# A nanobody's interface with a phosphoribosyltransferase domain, edit by edit

The starting design was a nanobody (VHH) modelled against a phosphoribosyltransferase domain-containing protein from Candidatus Melainabacteria. Every structure and outcome here was computed, and none was measured.

Target sequence, possibly one domain of the protein: MKFLDRATAGRRLAKVVSERKKTFPSGQDGSGEIIVVGLPRGGVPVAFEVAKSLNCPLEIITSKKLSYPGQPEYAIGAVSSDGFVVLNPNIPQTSDWQDYVDGERKRLRKETLANEERLYRLAGRERCTKYDGKCVIIVDDGIATGMTAIAAIETARARGAAAVYLAAPVICRESFFELNEHCNGLIACEVPEVFESVGYYYVNFQQTLDDEVVEALREKLPPVHNHAVRKSSVNSIG

Starting nanobody: QVQLQESGGGLVQPGGSLRLSCAASGTISSSPSMGWYRQAPGKERELVASISKSGYTAYAESVEGRFTISRDNVKNTLYLQMNSLKPEDTAMYYCRDYKSASWGQGTQVTVSS

Predicted complex (target, then binder):
Amino acid sequence: MKFLDRATAGRRLAKVVSERKKTFPSGQDGSGEIIVVGLPRGGVPVAFEVAKSLNCPLEIITSKKLSYPGQPEYAIGAVSSDGFVVLNPNIPQTSDWQDYVDGERKRLRKETLANEERLYRLAGRERCTKYDGKCVIIVDDGIATGMTAIAAIETARARGAAAVYLAAPVICRESFFELNEHCNGLIACEVPEVFESVGYYYVNFQQTLDDEVVEALREKLPPVHNHAVRKSSVNSIG
Amino acid sequence: QVQLQESGGGLVQPGGSLRLSCAASGTISSSPSMGWYRQAPGKERELVASISKSGYTAYAESVEGRFTISRDNVKNTLYLQMNSLKPEDTAMYYCRDYKSASWGQGTQVTVSS
């Protein structure tokens, strides 16, 4: 089956998320409140439909794949806007590996952070980087290898998420088991055994534009509601 | 549930090294992702590094290139090798198991000025 477009896929995914959230942990005050985080660009139209259906805050986390030296199509990891570097442990290392990775991390972090801040600025809203006690649902339009999703999961954790779920209309079955090791659970409409590409599952899969991301961020969804950090938990030692 | 015990902290001069250990007891989930956090006095706890069971690693920008996370799945132990330590690294260091949301009690690292 093919989804008509990302918005249609997002509405279908929202139904699956609604059913699955019944099993999300309910914890302390503020725990269990949901934030939907879209992965730009293509994940954001999908995430918007999920956030709208659940009446939840929408945020984004940007990341970029880190490529093997001299082979731009061969991804070895990802770098997020917070500067987290995710590396696949099974990639053969060259003699100058650490210098290469260090250089690419710095370059890619600048690019991803600048892009994330620009998108929020164009949307005229504040970027929220505090997810303390929240249940975060990371959303993409489809997941093949999942390296950028892993970078987003780690970034959500660094921002304080109590639980992190990964959701997409289609997730490659081969990647499913590895991704499950990085999050509290996976949510998908389809988990095909034979996976060609994300675009194969869409009738209309044109490149998502920055304007679409900005429009989604402008929509009047609830803001992230952070309860004040308790003074006793911060410390009173001074 | 999983019980976590950190060790290896101490007092070290700037530029020095320490290796933290986190021993896990009880049943570790079949696919635990684990991480190190730190909290300096008066500051929020922050993620330092994480590692999956299959060896994918993630590092905060402030420690990338200086710290190395690793795990020994046979000994059920998480490590953090900290090199080129700076006064800014002074904090209580905690390990965390993300599946159970368990925390250790912490181990103090102090980098003397």
């Amino acid at each position: 089956m093919k989804f008509l477009d990302r918005a249609t896929a997002g509405r279908r995914l929202a139904k699956v998320v609604s059913e699955r959230k019944k099993t999300f942990p309910s914890g302390q005050d503020g725990s269990g409140e949901i934030i939907v985080v879209g992965l730009p660009r293509g994940g954001v139209p999908v995430a918007f439909e999920v956030a709208k259906s659940l009446n939840c805050p929408l945020e984004i986390i940007t990341s970029k794949k880190l490529s093997y030296p001299g082979q731009p199509e061969y991804a070895i990891g990802a770098v997020s806007s917070d500067g987290f570097v995710v590396l696949n442990p099974n990639i053969p290392q060259t003699s100058d590996w650490q210098d290469y990775v260090d250089g690419e991390r710095k370059r890619l972090r600048k690019e991803t952070l600048a892009n994330e801040e620009r998108l929020y600025r164009l949307a005229g809203r504040e970027r929220c980087t505090k997810y303390d006690g929240k249940c975060v649902i990371i959303v993409d339009d489809g997941i093949a290898t999942g390296m950028t999703a892993i970078a987003a999961i780690e970034t959500a954790r660094a921002r304080g998420a109590a639980a992190v779920y990964l959701a997409a209309p289609v997730i490659c079955r081969e990647s499913f088991f590895e991704l499950n090791e990085h999050c509290n659970g996976l949510i998908a409409c389809e988990v095909p055994e034979v996976f060609e590409s994300v675009g194969y599952y869409y009738v209309n899969f044109q490149q998502t534009l920055d304007d679409e991301v900005v429009e989604a961020l402008r929509e009047k969804l609830p803001p992230v509601h952070n309860h004040a950090v308790r003074k006793s938990s911060v410390n009173s030692i001074g | 549930q999983v019980q976590l015990q950190e060790s290896g902290g101490g007092l070290v001069q700037p530029g020095g090294s320490l290796r933290l250990s986190c021993a896990a007891s009880g049943t570790i989930s079949s696919s635990p992702s684990m991480g190190w956090y730190r909290q300096a006095p008066g500051k929020e706890r922050e993620l330092v590094a994480s590692i999956s069971k299959s060896g994918y690693t993630a590092y905060a920008e402030s420690v990338e290139g200086r710290f190395t996370i690793s795990r020994d799945n046979v000994k059920n132990t998480l490590y953090l090798q900290m090199n080129s330590l700076k006064p800014e690294d002074t904090a209580m260091y905690y390990c965390r198991d993300y599946k159970s949301a368990s925390w250790g009690q912490g181990t103090q690292v102090t980098v003397s000025s």

Numbering runs sequentially along each chain and follows no antibody scheme.

The nanobody sat with CDR2 at the centre of the interface. Its T57 paired backbone to backbone with the target's strand residue L87, while its Y56 lay between that strand and the helices carrying I150 and H182. The framework contributed too: L47 and A60 rested on target F84, E44 formed a salt bridge with target K130, and E61 and E64 did so with target R105. From CDR3, Y98 leaned on target R157.

Each mutant was built from the current lead, the best design up to that point, and compared with it. All edits were made in the nanobody.

## CDR2 between the strand and the helices

The first edit was S52→Q, at a CDR2 serine that lay against the target's helical H182. Relative to the starting design, the mutant was predicted to bind far worse. It could not be placed on the target with confidence, so its contacts were unknown. Glutamine is much longer than serine and may not have fitted so close to the helix.

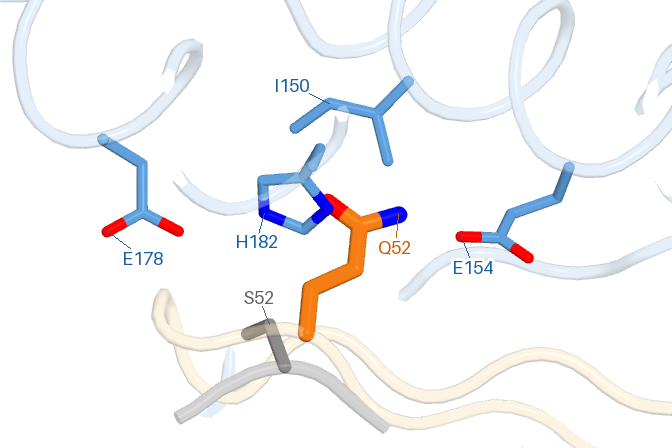
S52→Q laid onto the earlier design's pose near target I150, E154, E178 and H182, with the old side chain gray, the new one orange and target residues blue. Only one of the repeated predictions is pictured each time, with dashes for its possible hydrogen bonds; the description keeps to bonds found in a majority of the models.

Y56→W changed a CDR2 tyrosine that touched target L87, N88, P89, I150, E178 and H182 and hydrogen-bonded to N88. In the model, the edit seemed to help binding, and the mutant became the current lead. Tryptophan kept those neighbours, added V86 and M147, and made its hydrogen bond to E178 instead. Elsewhere, the nanobody's P32 settled against target E181, and its E61 against R105. The larger ring probably filled this partly hydrophobic pocket more fully while still offering a donor to an acidic neighbour.

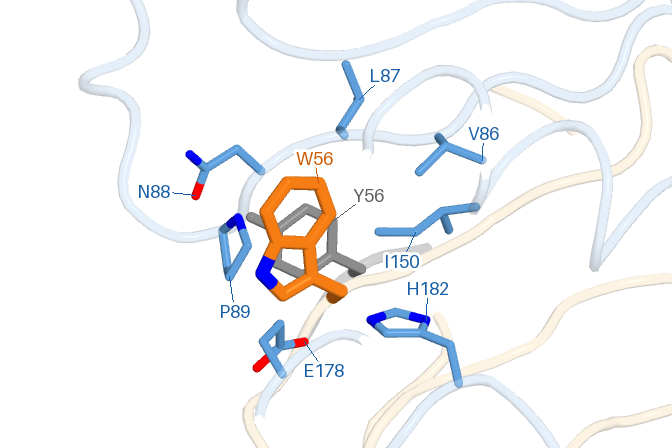
Y56→W among target V86, L87, N88, P89, I150, E178 and H182.

S52→T added a methyl group to the serine resting on target H182. Predicted engagement of the target was essentially unchanged, and the current lead kept its serine. Threonine touched both E181 and H182, but the nanobody's S33 lost a hydrogen bond to the E181 backbone. The gain and the loss may have cancelled.

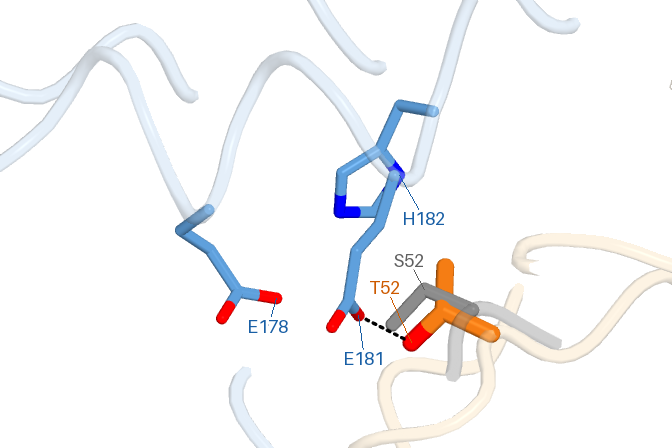
S52→T beside target E178, E181 and H182.

A58→G removed the methyl group with which this CDR2 residue pressed on the target's helical E154. Predicted binding improved, and the edit was carried forward. Glycine only grazed F84, V85 and V86 on the target strand. Since a contact was lost, extra packing at this position could not account for the gain. Even a methyl may have crowded the site, or glycine's flexibility may have let the two backbones settle together.

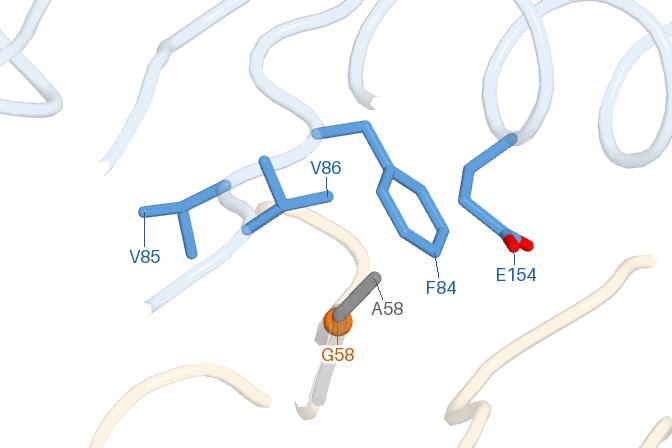
A58→G near target F84, V85, V86 and E154.

S52→T was then tried on the glycine-bearing lead, where the serine only brushed target E178, E181 and H182. Relative to that lead, the mutant was predicted to bind far worse, and it was dropped. Threonine lay against H182, which did not explain so large a fall. The same edit had been neutral with alanine at 58, so its effect may have depended on exactly how CDR2 was seated.

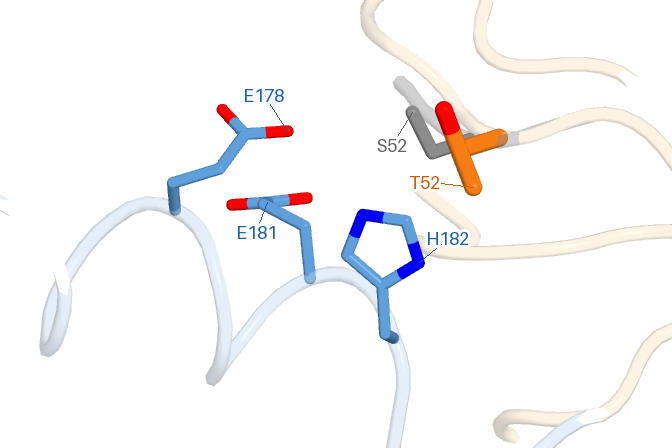
S52→T on the lead carrying G58, with target E178, E181 and H182.

## CDR3 and its partners in CDR2

Y98→N replaced the CDR3 ring that leaned on the target's helical R157 with a short amide. The edit seemed to help modelled binding and joined the current lead. Asparagine still lay against R157. The nanobody's R96 gained a hydrogen bond to the backbone of target A162, though it also came near the like charge of R157. The smaller residue may have allowed CDR3 to move closer without giving up its contact.

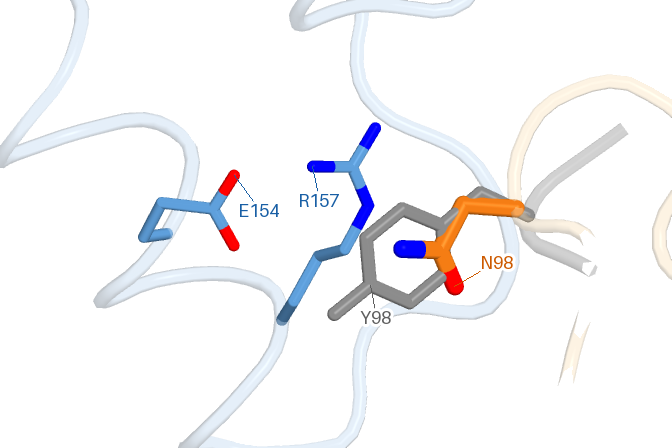
Y98→N next to target E154 and R157.

The next mutant combined S50→Y with K99→T. In CDR2, S50 had hydrogen-bonded to target E154. In CDR3, K99 had bonded to the backbone of target C183, touched N184, and bonded to N184 through its own backbone. Predicted engagement waned sharply, and neither edit was kept. No reliable pose emerged. Tyrosine may have been too bulky beside E154, and threonine too short to reach C183, but the pair did not separate these possibilities.

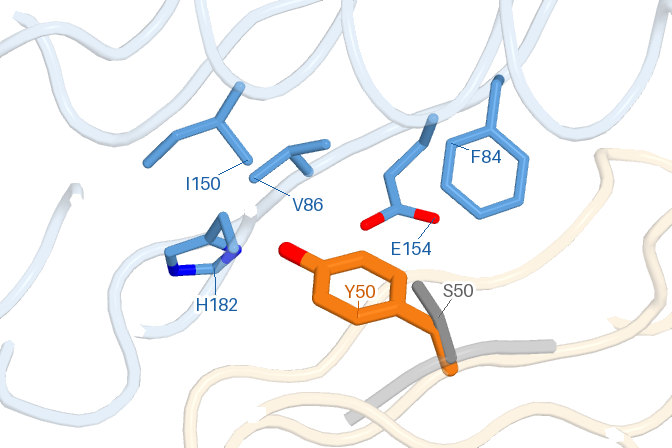
S50→Y with target F84, V86, I150, E154 and H182.

G55→N and N98→Q also came together. G55, in CDR2, had only skimmed target P89, and N98 had rested on R157. Predicted binding worsened, so the current lead stood. Both new residues made much the same contacts as the old ones, and the differences appeared elsewhere. The nanobody's K53 came to lie on target E181, but S54 lost its hydrogen bonding to E181 and K99 its bond to the C183 backbone. Either edit could have shifted the loops enough to disturb these bonds.

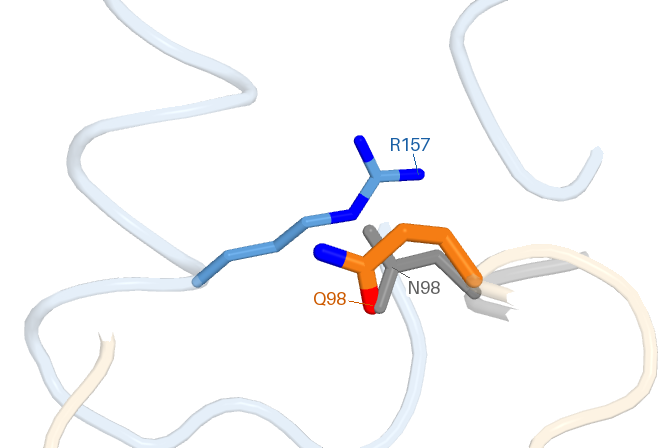
N98→Q against target R157.

## The surface around F84 and E154

S50→I was paired with G58→H, replacing the serine bonded to target E154 and the glycine that grazed F84, V85 and V86. Relative to the current lead, the mutant was expected to bind far worse and was discarded. The model found no convincing placement for it. Both edits added bulk near E154, and isoleucine also removed a hydrogen-bonding hydroxyl, so either could have been responsible.

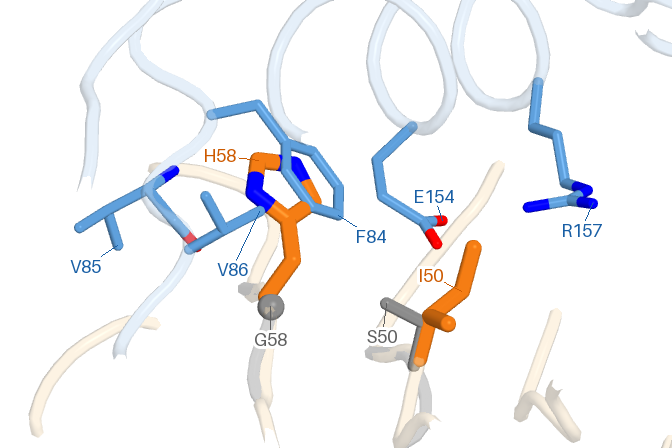
G58→H and S50→I laid onto the earlier design's pose, with target F84, V85, V86, E154 and R157.

G58→L, made alone, put a branched hydrophobic side chain where glycine had lightly met that same strand. The edit seemed to hurt predicted binding badly and was not kept. Again the pose was uncertain. Although leucine might look a good partner for phenylalanine and valine, the results for glycine, alanine and leucine together suggested that there was little room here for any side chain.

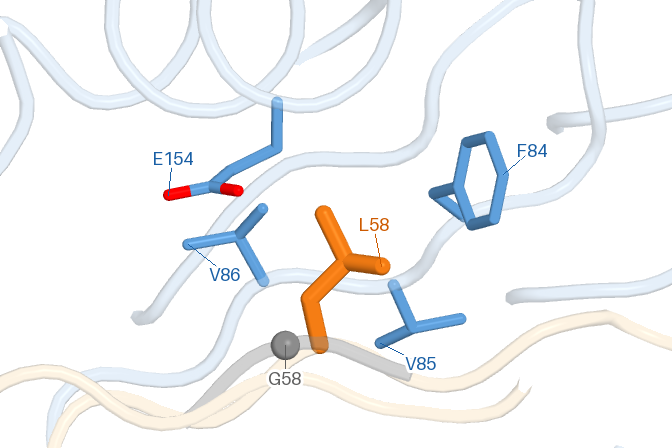
G58→L near target F84, V85, V86 and E154.

S50→H, also alone, exchanged the hydroxyl bonded to target E154 for an imidazole ring. Computed engagement fell steeply, and the serine stayed. This mutant had no dependable pose either. Histidine can donate a hydrogen bond, so polarity alone was apparently not enough. A need for a small side chain would fit this result and those of the paired mutants carrying tyrosine or isoleucine at 50.

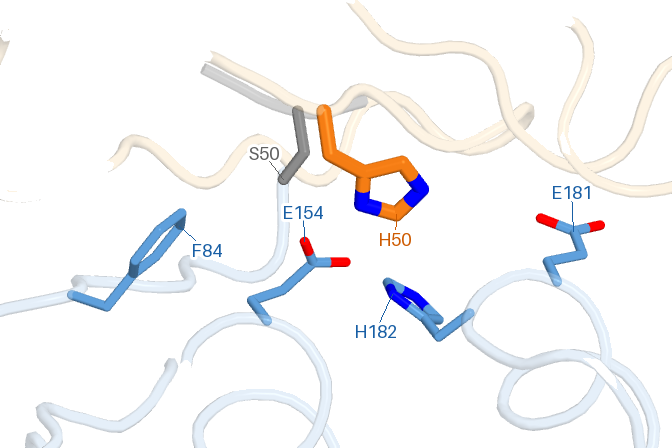
S50→H with target F84, E154, E181 and H182.

## The rim from R157 to N184

R96→S shortened the CDR3 arginine that bonded to the backbone of target A162 while sitting near R157. Predicted binding held, and the current lead retained its arginine. Serine made no lasting contact with the target. Relief of charge repulsion may have offset the lost hydrogen bond, or neither may have mattered much. Either way, the A162 bond was unlikely to be the main reason that Y98→N had helped.

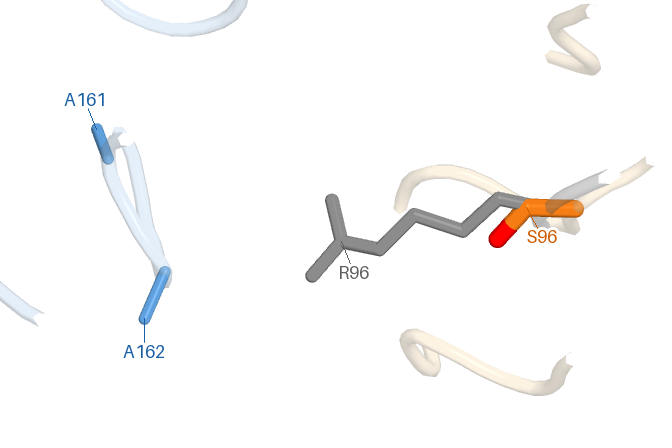
R96→S near target A161 and A162.

S33→N in CDR1 was combined with K99→R in CDR3. The serine had only fringed target E154, R157 and E181, while the lysine had engaged C183 and N184. Relative to the current lead, the mutant was predicted to bind better, and both edits were carried forward. N33 hydrogen-bonded to the backbone of E181, and R99 to the backbones of N180 and C183, without the lysine's N184 contacts. The nanobody's Y37 came to rest on target R157, while S54 lost a bond to E178. Backbone carbonyls near the end of a helix are often free to accept hydrogen bonds, which probably suited these longer-reaching donors. Neither edit could be credited alone.

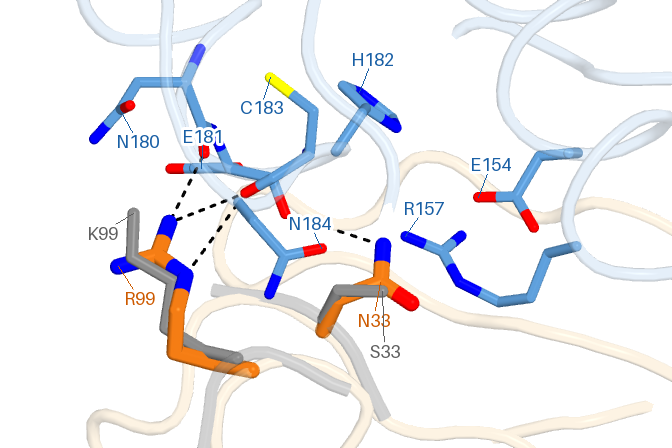
K99→R and S33→N with target E154, R157, N180, E181, H182, C183 and N184.

S52→T was tested on this lead, in which the serine hydrogen-bonded to target E181. The edit seemed not to matter for predicted binding and was left out. Threonine preserved the bond and lay against E181 and H182, while the nanobody's N33 gained bonds to E154 and the H182 backbone. These extra contacts brought no evident advantage. Across the backgrounds tried, threonine was at best equal to serine.

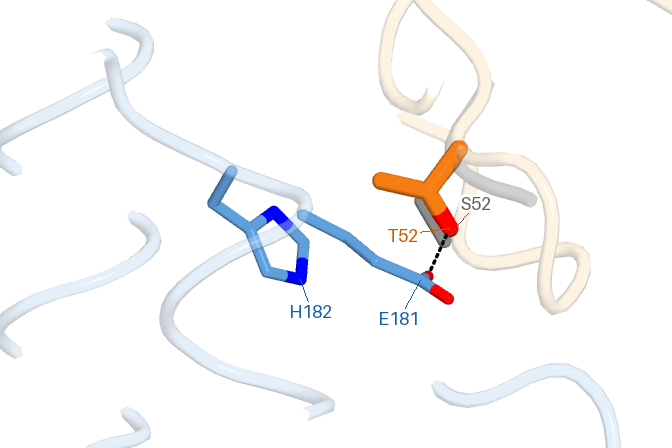
S52→T on the lead carrying N33 and R99, beside target E181 and H182.

## The whole interface

The best design carried S33→N, Y56→W, A58→G, Y98→N and K99→R. It was predicted to bind far better than the starting design, and its interface was modelled with confidence.

Final nanobody: QVQLQESGGGLVQPGGSLRLSCAASGTISSSPNMGWYRQAPGKERELVASISKSGWTGYAESVEGRFTISRDNVKNTLYLQMNSLKPEDTAMYYCRDNRSASWGQGTQVTVSS

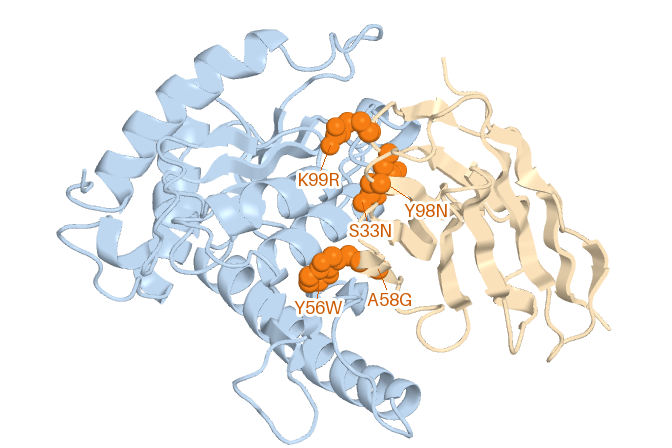
The whole final complex, with the target pale blue, the nanobody pale orange and the side chains that differ from the start as orange spheres.

The predictions favored an interface built on CDR2. They preferred a large aromatic with a hydrogen-bond donor at nanobody position 56, where tryptophan filled the pocket lined by target V86, L87, M147, I150 and H182 and bonded to E178. Beside it, they preferred glycine at 58, between T57 and Y59, whose backbones paired with target L87 and V85. Small serines suited position 50, facing E154, and position 52, facing E181.

Around that core, the predictions favored a compact asparagine at 98 against target R157 and, as a pair, N33 and R99 donating hydrogen bonds to the target backbone from N180 to C183. Arginine at 96 appeared dispensable. The framework's contacts with F84 and its salt bridges to R105, R109 and K130 were present in both the starting and final designs, though no edit tested them.

Above all, the predictions argued against bulk at 50, 52 and 58, where even an added methyl could be costly. They also disfavored the combination of N55 and Q98, which came with the loss of hydrogen bonds to target E181 and C183.